A nanobody against Stage 0 sporulation protein A

The site on Stage 0 sporulation protein A from Bacillota posed a problem of mixed chemistry. Its helices and loops presented aromatic rings and a methionine among several carboxylates, so a binder had to cover nonpolar surface while leaving nearby charges either paired or solvated.

Target sequence: MEMTLDKRISQMLHEYEMKPSIRGYRYLREAIKLVYENEGYLNAITKELYPTIAEKYETEWSRVERAIRYAIQSAWFHNPFSPSRPTNSEFIAMAAEDLRWKSQGIA

Starting nanobody: EVQLVESGGGLVQPGGSLRLSCAASGFTFRDYYMHWVRQAPGKGLEWIGRISPGGFTSYAPSLKSLVTISRDNSKNTLYLQMNSLRAEDTATYYCVRSKLMKLRDKDLHWGQGTTVTVSS

Here is the predicted structure of the unmutated complex.
Amino acid sequence: MEMTLDKRISQMLHEYEMKPSIRGYRYLREAIKLVYENEGYLNAITKELYPTIAEKYETEWSRVERAIRYAIQSAWFHNPFSPSRPTNSEFIAMAAEDLRWKSQGIA
Amino acid sequence: EVQLVESGGGLVQPGGSLRLSCAASGFTFRDYYMHWVRQAPGKGLEWIGRISPGGFTSYAPSLKSLVTISRDNSKNTLYLQMNSLRAEDTATYYCVRSKLMKLRDKDLHWGQGTTVTVSS
């Protein structure tokens, strides 16, 4: 059974316990989608990824970066012996890779 | 039943190297994040690093230059390579499975641990 990429991203963020009301949720979803579709964004996070999202949502790239960082931080808040929180780029890269990897695997 | 069995621990001299293995069974190994965590005697748990299903690694900043995590999905095996071992690396080393890249209590499965002693 095939799910859309948007639904797969939302399901993943739900498993990280990110609520849709978290600041940066929609920016993070978009970041993951863009990197899934074009890994080249990982080499140009500040110069291309954040500005592309900022243009879509009529905001500033620095607000996109901060909101995404906040969203990731909120998902790591309750980890008692926490590994280091990932950077924005680490989380986005690993999330996109995970989605791509699981699409290759037969469910 | 999910099983994670660490091996390769033992006594090593300072400056030496050691490779730990974690044999996994009872689940689809290739779909899971795998972590190494250690606990020195009398200390709390210390996360060493993780490896994604596809092989992307991330490490604790203080250990990044000292360790390498790898996996062989065809053998359902996780590895931890440690080099230039020091007395402070003496600990019990645990293999941990998680569904997500973070450690979340309800999804975790832990191995029994393997003990590494670096002679002082």

All structures and effects on binding here were computed, and are plausible estimates rather than measurements. Each design was made by mutating the incumbent, the best nanobody up to that point. Residues are numbered sequentially along each chain, not by an antibody scheme.

(1) P53G+R104N changed a CDR2 proline that rested on target Trp101 and a CDR3 arginine that formed a salt bridge with target Glu17 and a hydrogen bond to the Glu15 backbone. The pair was predicted to enhance affinity over the starting nanobody and became the incumbent. Gly53 only grazed Trp101, Asn104 had no stable partner, and binder Tyr33 and Arg50 left target Met94. Although binder Phe56 reached target Glu97, these changes, mostly losses, did not explain the gain.

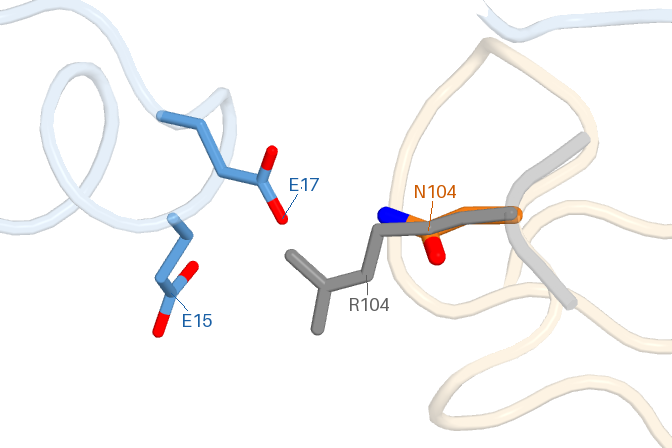
R104N beside target Glu15 and Glu17, with the old side chain gray, the new one orange and target residues blue. These views use one predicted model apiece and draw its polar contacts as dashes; the text goes by what most predictions agree on, which may be fewer bonds.

(2) G54L replaced a CDR2 glycine that only brushed target Trp101. Relative to the incumbent, it was predicted to be detrimental to binding and was set aside. Leu54 lay against target Glu97 and Trp101, while binder Tyr33 gained contact with target Met94 and a hydrogen bond to Asp98. The added contacts offered no reason for the decline.

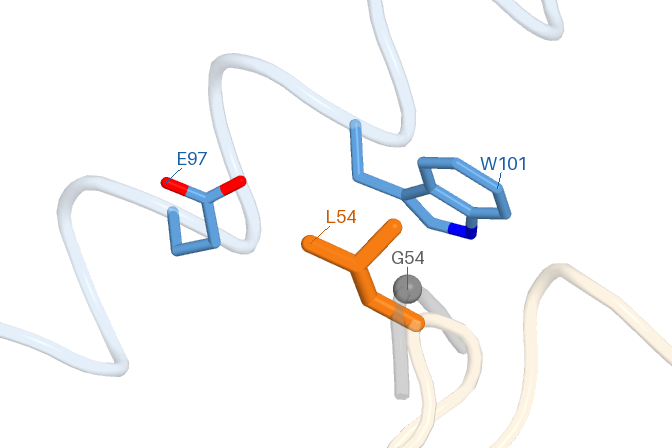
G54L beside target Glu97 and Trp101.

(3) G54L+F56L combined the same leucine with replacement of the phenylalanine covering target Met94 and Glu97. Modelled target engagement was reduced, and the incumbent stood. Leu56 touched target Ala93, Met94 and Glu97, and both binder Ser52 and the Leu54 backbone hydrogen-bonded to Glu97. Since G54L alone had also lost ground, F56L evidently provided no rescue.

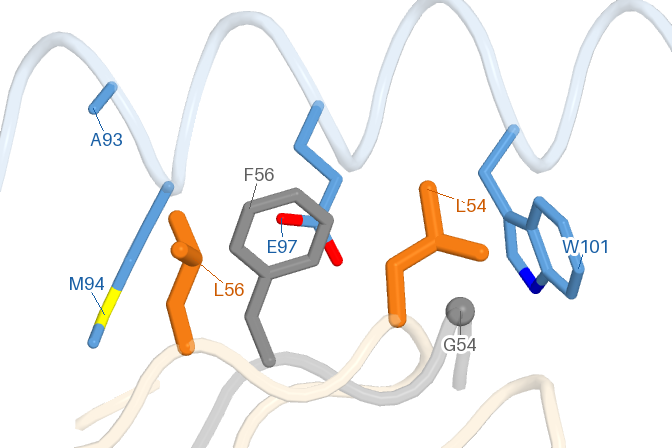
G54L+F56L with target Ala93, Met94, Glu97 and Trp101.

(4) L100K+M101Y altered CDR3, where Leu100 touched target Glu15 and Tyr16, and Met101 nestled among target Tyr16, Trp76, Phe91 and Met94. The pair was predicted to reduce affinity sharply and was dropped. No reliable binding geometry emerged. A rigid tyrosine may have fitted poorly where a flexible methionine had lain, but the lysine could also have been responsible.

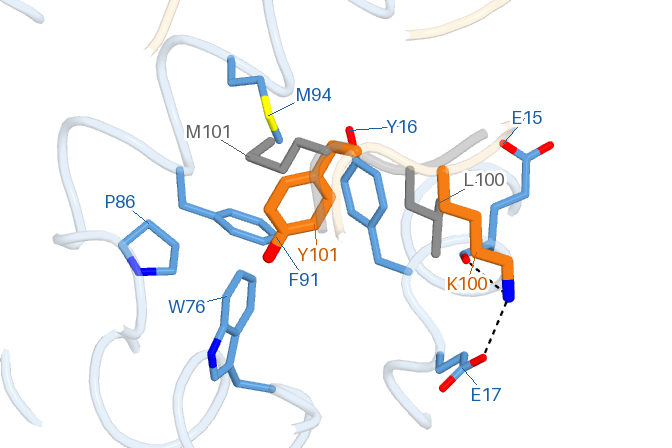
L100K+M101Y with target Glu15, Tyr16, Trp76, Phe91 and Met94.

(5) Y33P+S58D replaced a CDR1 tyrosine lying against target Asp98 and a CDR2 serine then without a steady partner. The computed effect on binding was strongly detrimental, and the incumbent remained. The nanobody shifted, with Pro33 making no lasting contact and Asp58 skimming target Pro83, and binder Met101 lost target Trp76 and Phe91. Proline may have distorted the backbone, or the new carboxylate may have been repelled by this acidic surface.

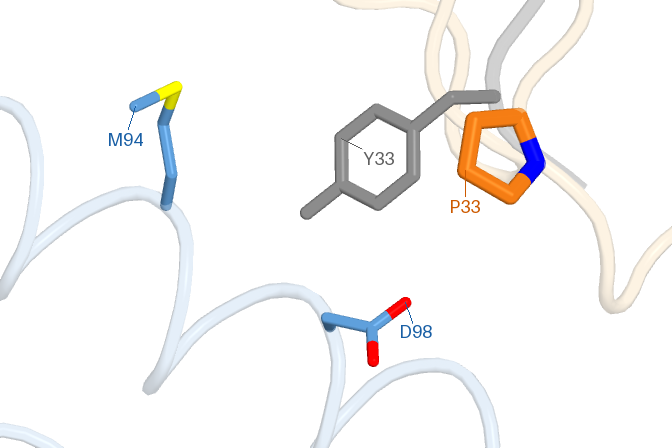
Y33P beside target Met94 and Asp98.

(6) Y33W+G54L enlarged both the tyrosine on target Asp98 and the glycine near target Trp101. Predicted engagement fell far below the incumbent's, and the design was discarded. Trp33 leaned on target Met94 instead of Asp98, while Leu54 again met Glu97 and Trp101. The loss exceeded that from G54L alone, suggesting that the bulkier indole was a poor substitute for tyrosine.

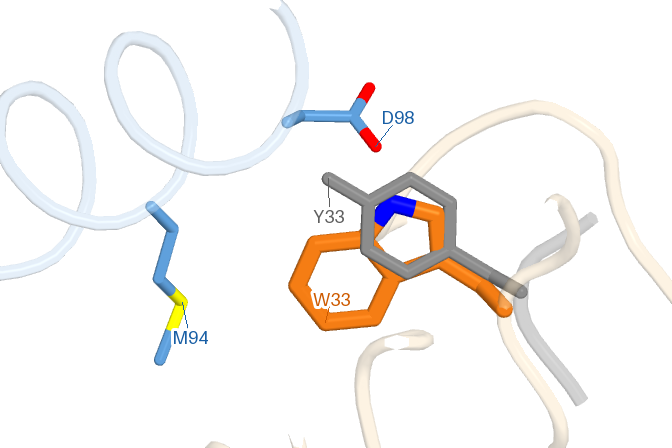
Y33W beside target Met94 and Asp98.

(7) G54L+L100N replaced the glycine near target Trp101 and the leucine against target Glu15 and Tyr16. The pair was predicted to enhance affinity, and both mutations were carried forward. Asn100 kept the Tyr16 contact and hydrogen-bonded to the Glu15 backbone, while Leu54 sat as before. Binder Lys102 gained a salt bridge to target Glu17 as binder Lys99 lost one to Glu15. Comparison with design 2 pointed to L100N as the source of the gain, perhaps because a small amide suited this polar edge.

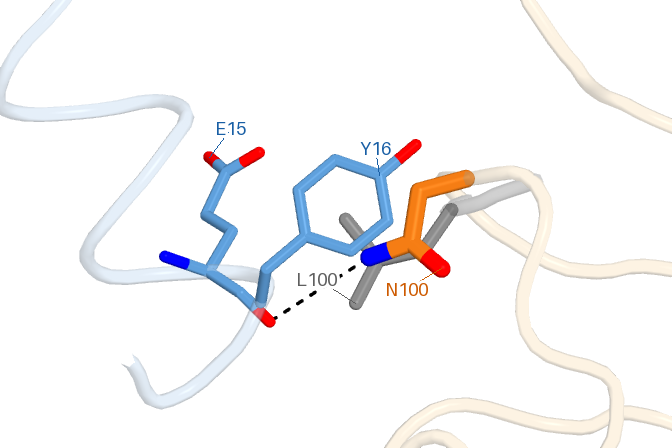
L100N beside target Glu15 and Tyr16.

(8) G53V placed a branched side chain where glycine had scarcely reached target Trp101. It was modelled as highly detrimental to binding and was not kept. Val53 settled against Trp101 and binder Asp31 hydrogen-bonded to it, but a backbone bond from binder Lys99 to target Lys102 disappeared. The contacts hardly explained so large a loss; the loop may have accommodated valine poorly.

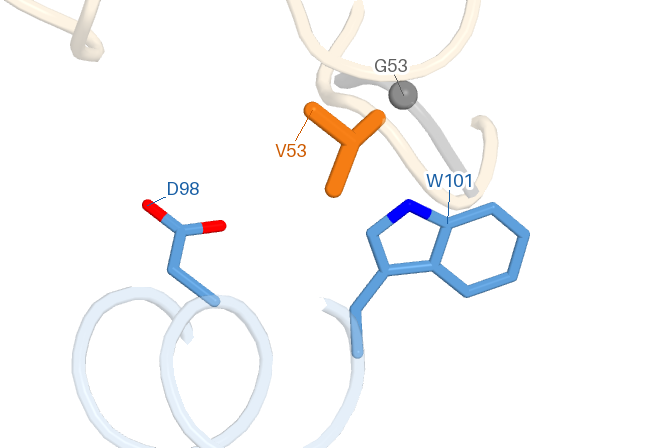
G53V beside target Asp98 and Trp101.

(9) M101G removed the side chain lodged among target Tyr16, Trp76, Phe91 and Met94. Computed engagement was greatly reduced, leaving the incumbent in place. The nanobody could no longer be positioned with confidence. This single mutation suggested that methionine anchored CDR3 in the nonpolar cluster, though glycine may also have loosened the loop.

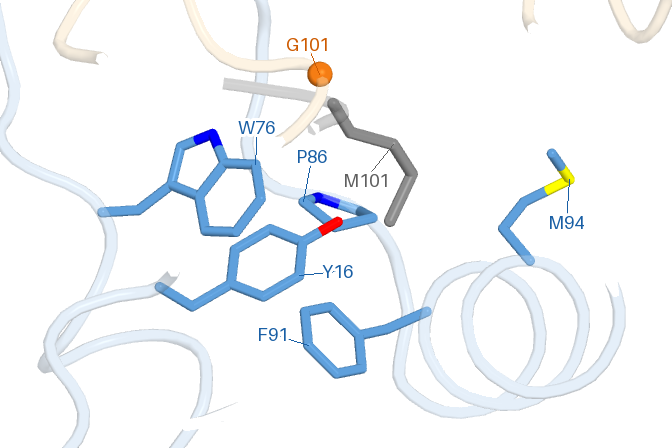
M101G, laid onto the incumbent's pose, with target Tyr16, Trp76, Pro86, Phe91 and Met94.

(10) L108V shortened a CDR3 residue with no persistent target contact. It was predicted to enhance affinity and gave the new incumbent. Val108 likewise had no steady partner, and binder Trp110 lost its contact with target Phe81. The contacts did not account for the benefit, which may have arisen indirectly through loop shape.

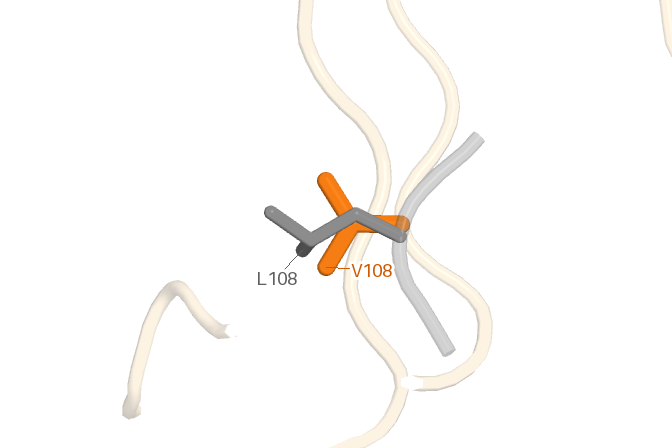
L108V, with no target residue close enough to be drawn.

(11) L103G stripped the side chain from a CDR3 residue that lay on target Phe81 and hydrogen-bonded through its backbone to target Asn79. The mutation was expected to be very harmful to binding and was rejected. The pose shifted, Gly103 merely grazed target Pro80 and Phe81, and the Asn79 bond vanished, as did a salt bridge from binder Arg50 to target Glu90. Leucine against the aromatic ring had probably helped to orient the nanobody.

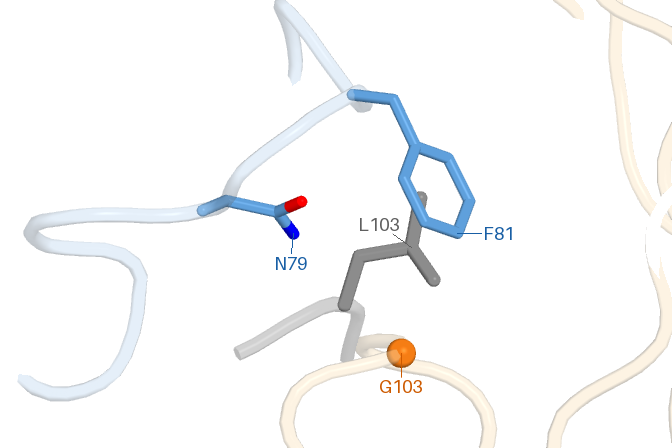
L103G beside target Asn79 and Phe81.

(12) K102Y+L103A changed that same leucine and the adjacent lysine, which lay along target Tyr16 and Trp76, bonded to the Tyr16 and Ala75 backbones, and paired with Glu17. Modelled engagement dropped steeply, so neither mutation was kept. No dependable pose was found. Tyrosine lacks lysine's charge and alanine lacks leucine's reach, and either deficit could have mattered.

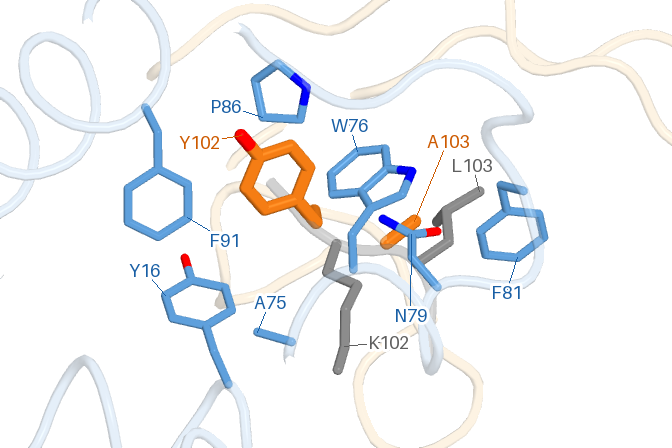
K102Y+L103A with target Tyr16, Ala75, Trp76, Asn79 and Phe81.

(13) Y33I+L54M replaced the tyrosine, by then hydrogen-bonded to target Asp98, and the leucine on target Trp101. The pair was predicted to reduce affinity greatly, and the incumbent held. Ile33 barely reached target Met94, Met54 spanned target Glu97 and Trp101, and binder Trp47 and Arg50 lost target Ser84. Removal of the tyrosine's hydrogen bond was a plausible cause, though not an isolated one.

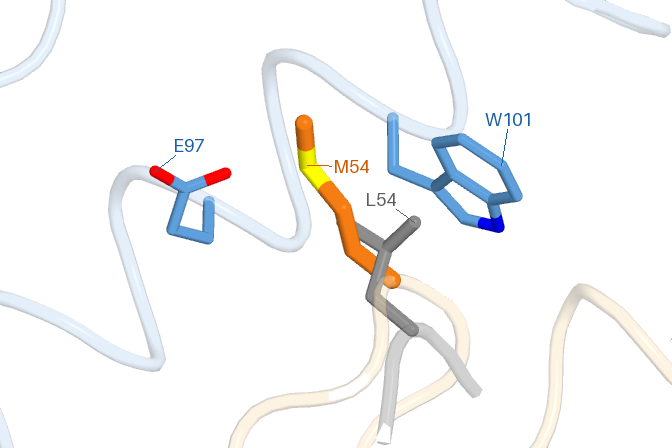
L54M beside target Glu97 and Trp101.

(14) F56L+N100P changed the residues resting on target Met94 and Tyr16, respectively. The combination was computed to be severely detrimental to binding and was dropped. The model gave no trustworthy placement. Proline might have bent the backbone next to binder Met101, although loss of the aromatic ring at position 56 could have contributed.

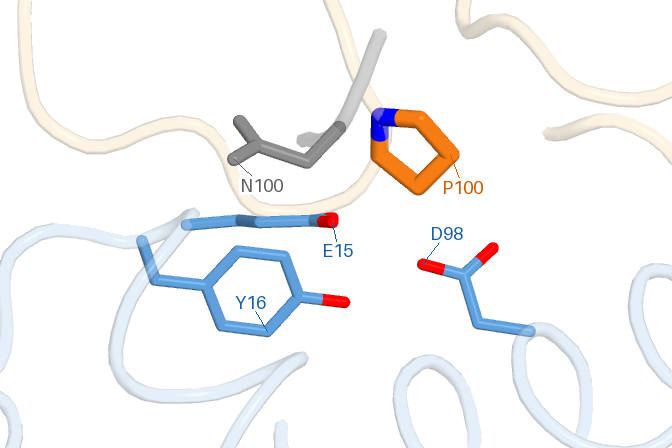
N100P beside target Glu15, Tyr16 and Asp98.

(15) L54K introduced a charge where leucine touched target Trp101. Predicted engagement was comparable to that of the incumbent, which was retained. Lys54 lay along target Glu97 and Trp101 without forming a salt bridge. Its methylene chain presumably stood in for leucine.

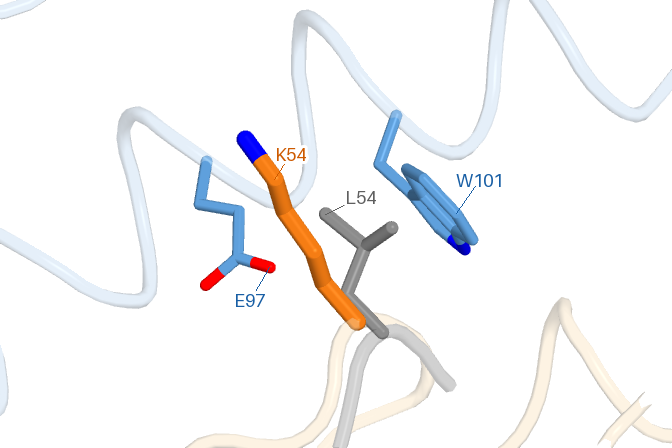
L54K beside target Glu97 and Trp101.

(16) R50S+N100Q replaced the CDR2 arginine that paired with target Glu90 and bonded to the Ser84 backbone, and lengthened the asparagine on target Tyr16. The pair was predicted to reduce affinity markedly and was not adopted. Ser50 only skimmed target Pro83, while Gln100 kept Tyr16 and bonded to the target's Glu15 backbone. Hydrogen bonds from binder Tyr33 to target Asp98 and from binder Ser58 to target Glu90 were lost. Disruption of the arginine's polar network seemed the likelier cause, but the mutations were not separated.

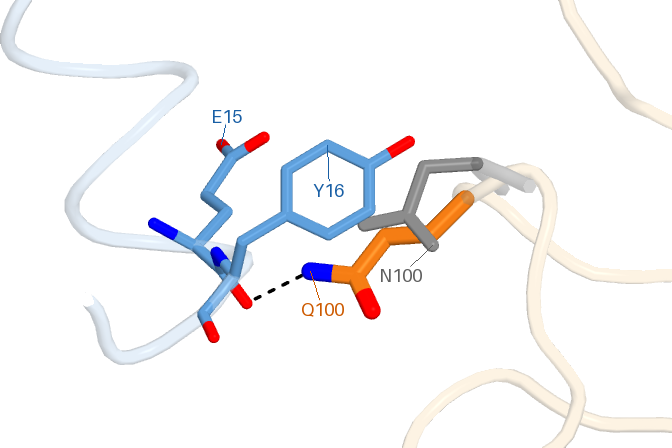
N100Q beside target Glu15 and Tyr16.

The best nanobody overall was design 10, carrying P53G+G54L+L100N+R104N+L108V. It was predicted to bind far better than the starting nanobody, through a confidently modelled interface.

Final sequence: EVQLVESGGGLVQPGGSLRLSCAASGFTFRDYYMHWVRQAPGKGLEWIGRISGLGFTSYAPSLKSLVTISRDNSKNTLYLQMNSLRAEDTATYYCVRSKNMKLNDKDVHWGQGTTVTVSS

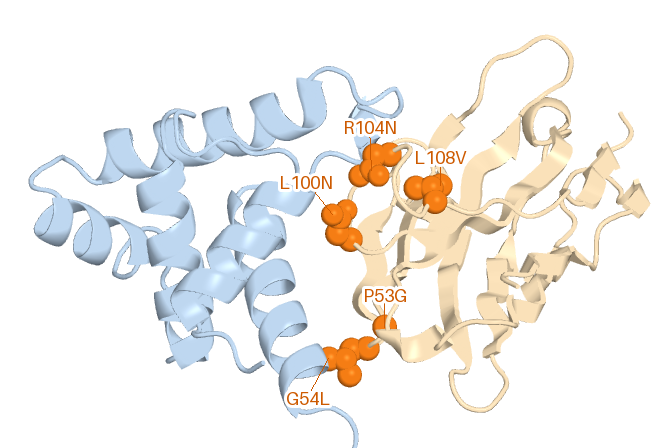
The final complex, with the target pale blue, the binder pale orange and side chains that differ from the start as orange spheres.

The predictions favored an interface built on CDR3, with a methionine at binder position 101 among target Tyr16, Trp76, Pro86, Phe91 and Met94, and a leucine at 103 on target Phe81, a ring also covered by framework Val37, Leu45 and Trp47. Beside these anchors, asparagine was preferred to leucine at 100. On the weaker evidence of contacts and paired mutations, the predictions also favored a partner for each of three target carboxylates: binder Lys102 for Glu17, Arg50 for Glu90 and Tyr33 for Asp98.

Near target Trp101, binder position 54 accepted leucine or lysine about equally, whereas 53 strongly preferred glycine to valine. The predictions argued against truncating the nonpolar anchors and, less directly, against replacing Tyr33 or placing proline at 100. Adding bulk merely to multiply contacts was also disfavored, since several designs touched more of the target yet were expected to bind less well.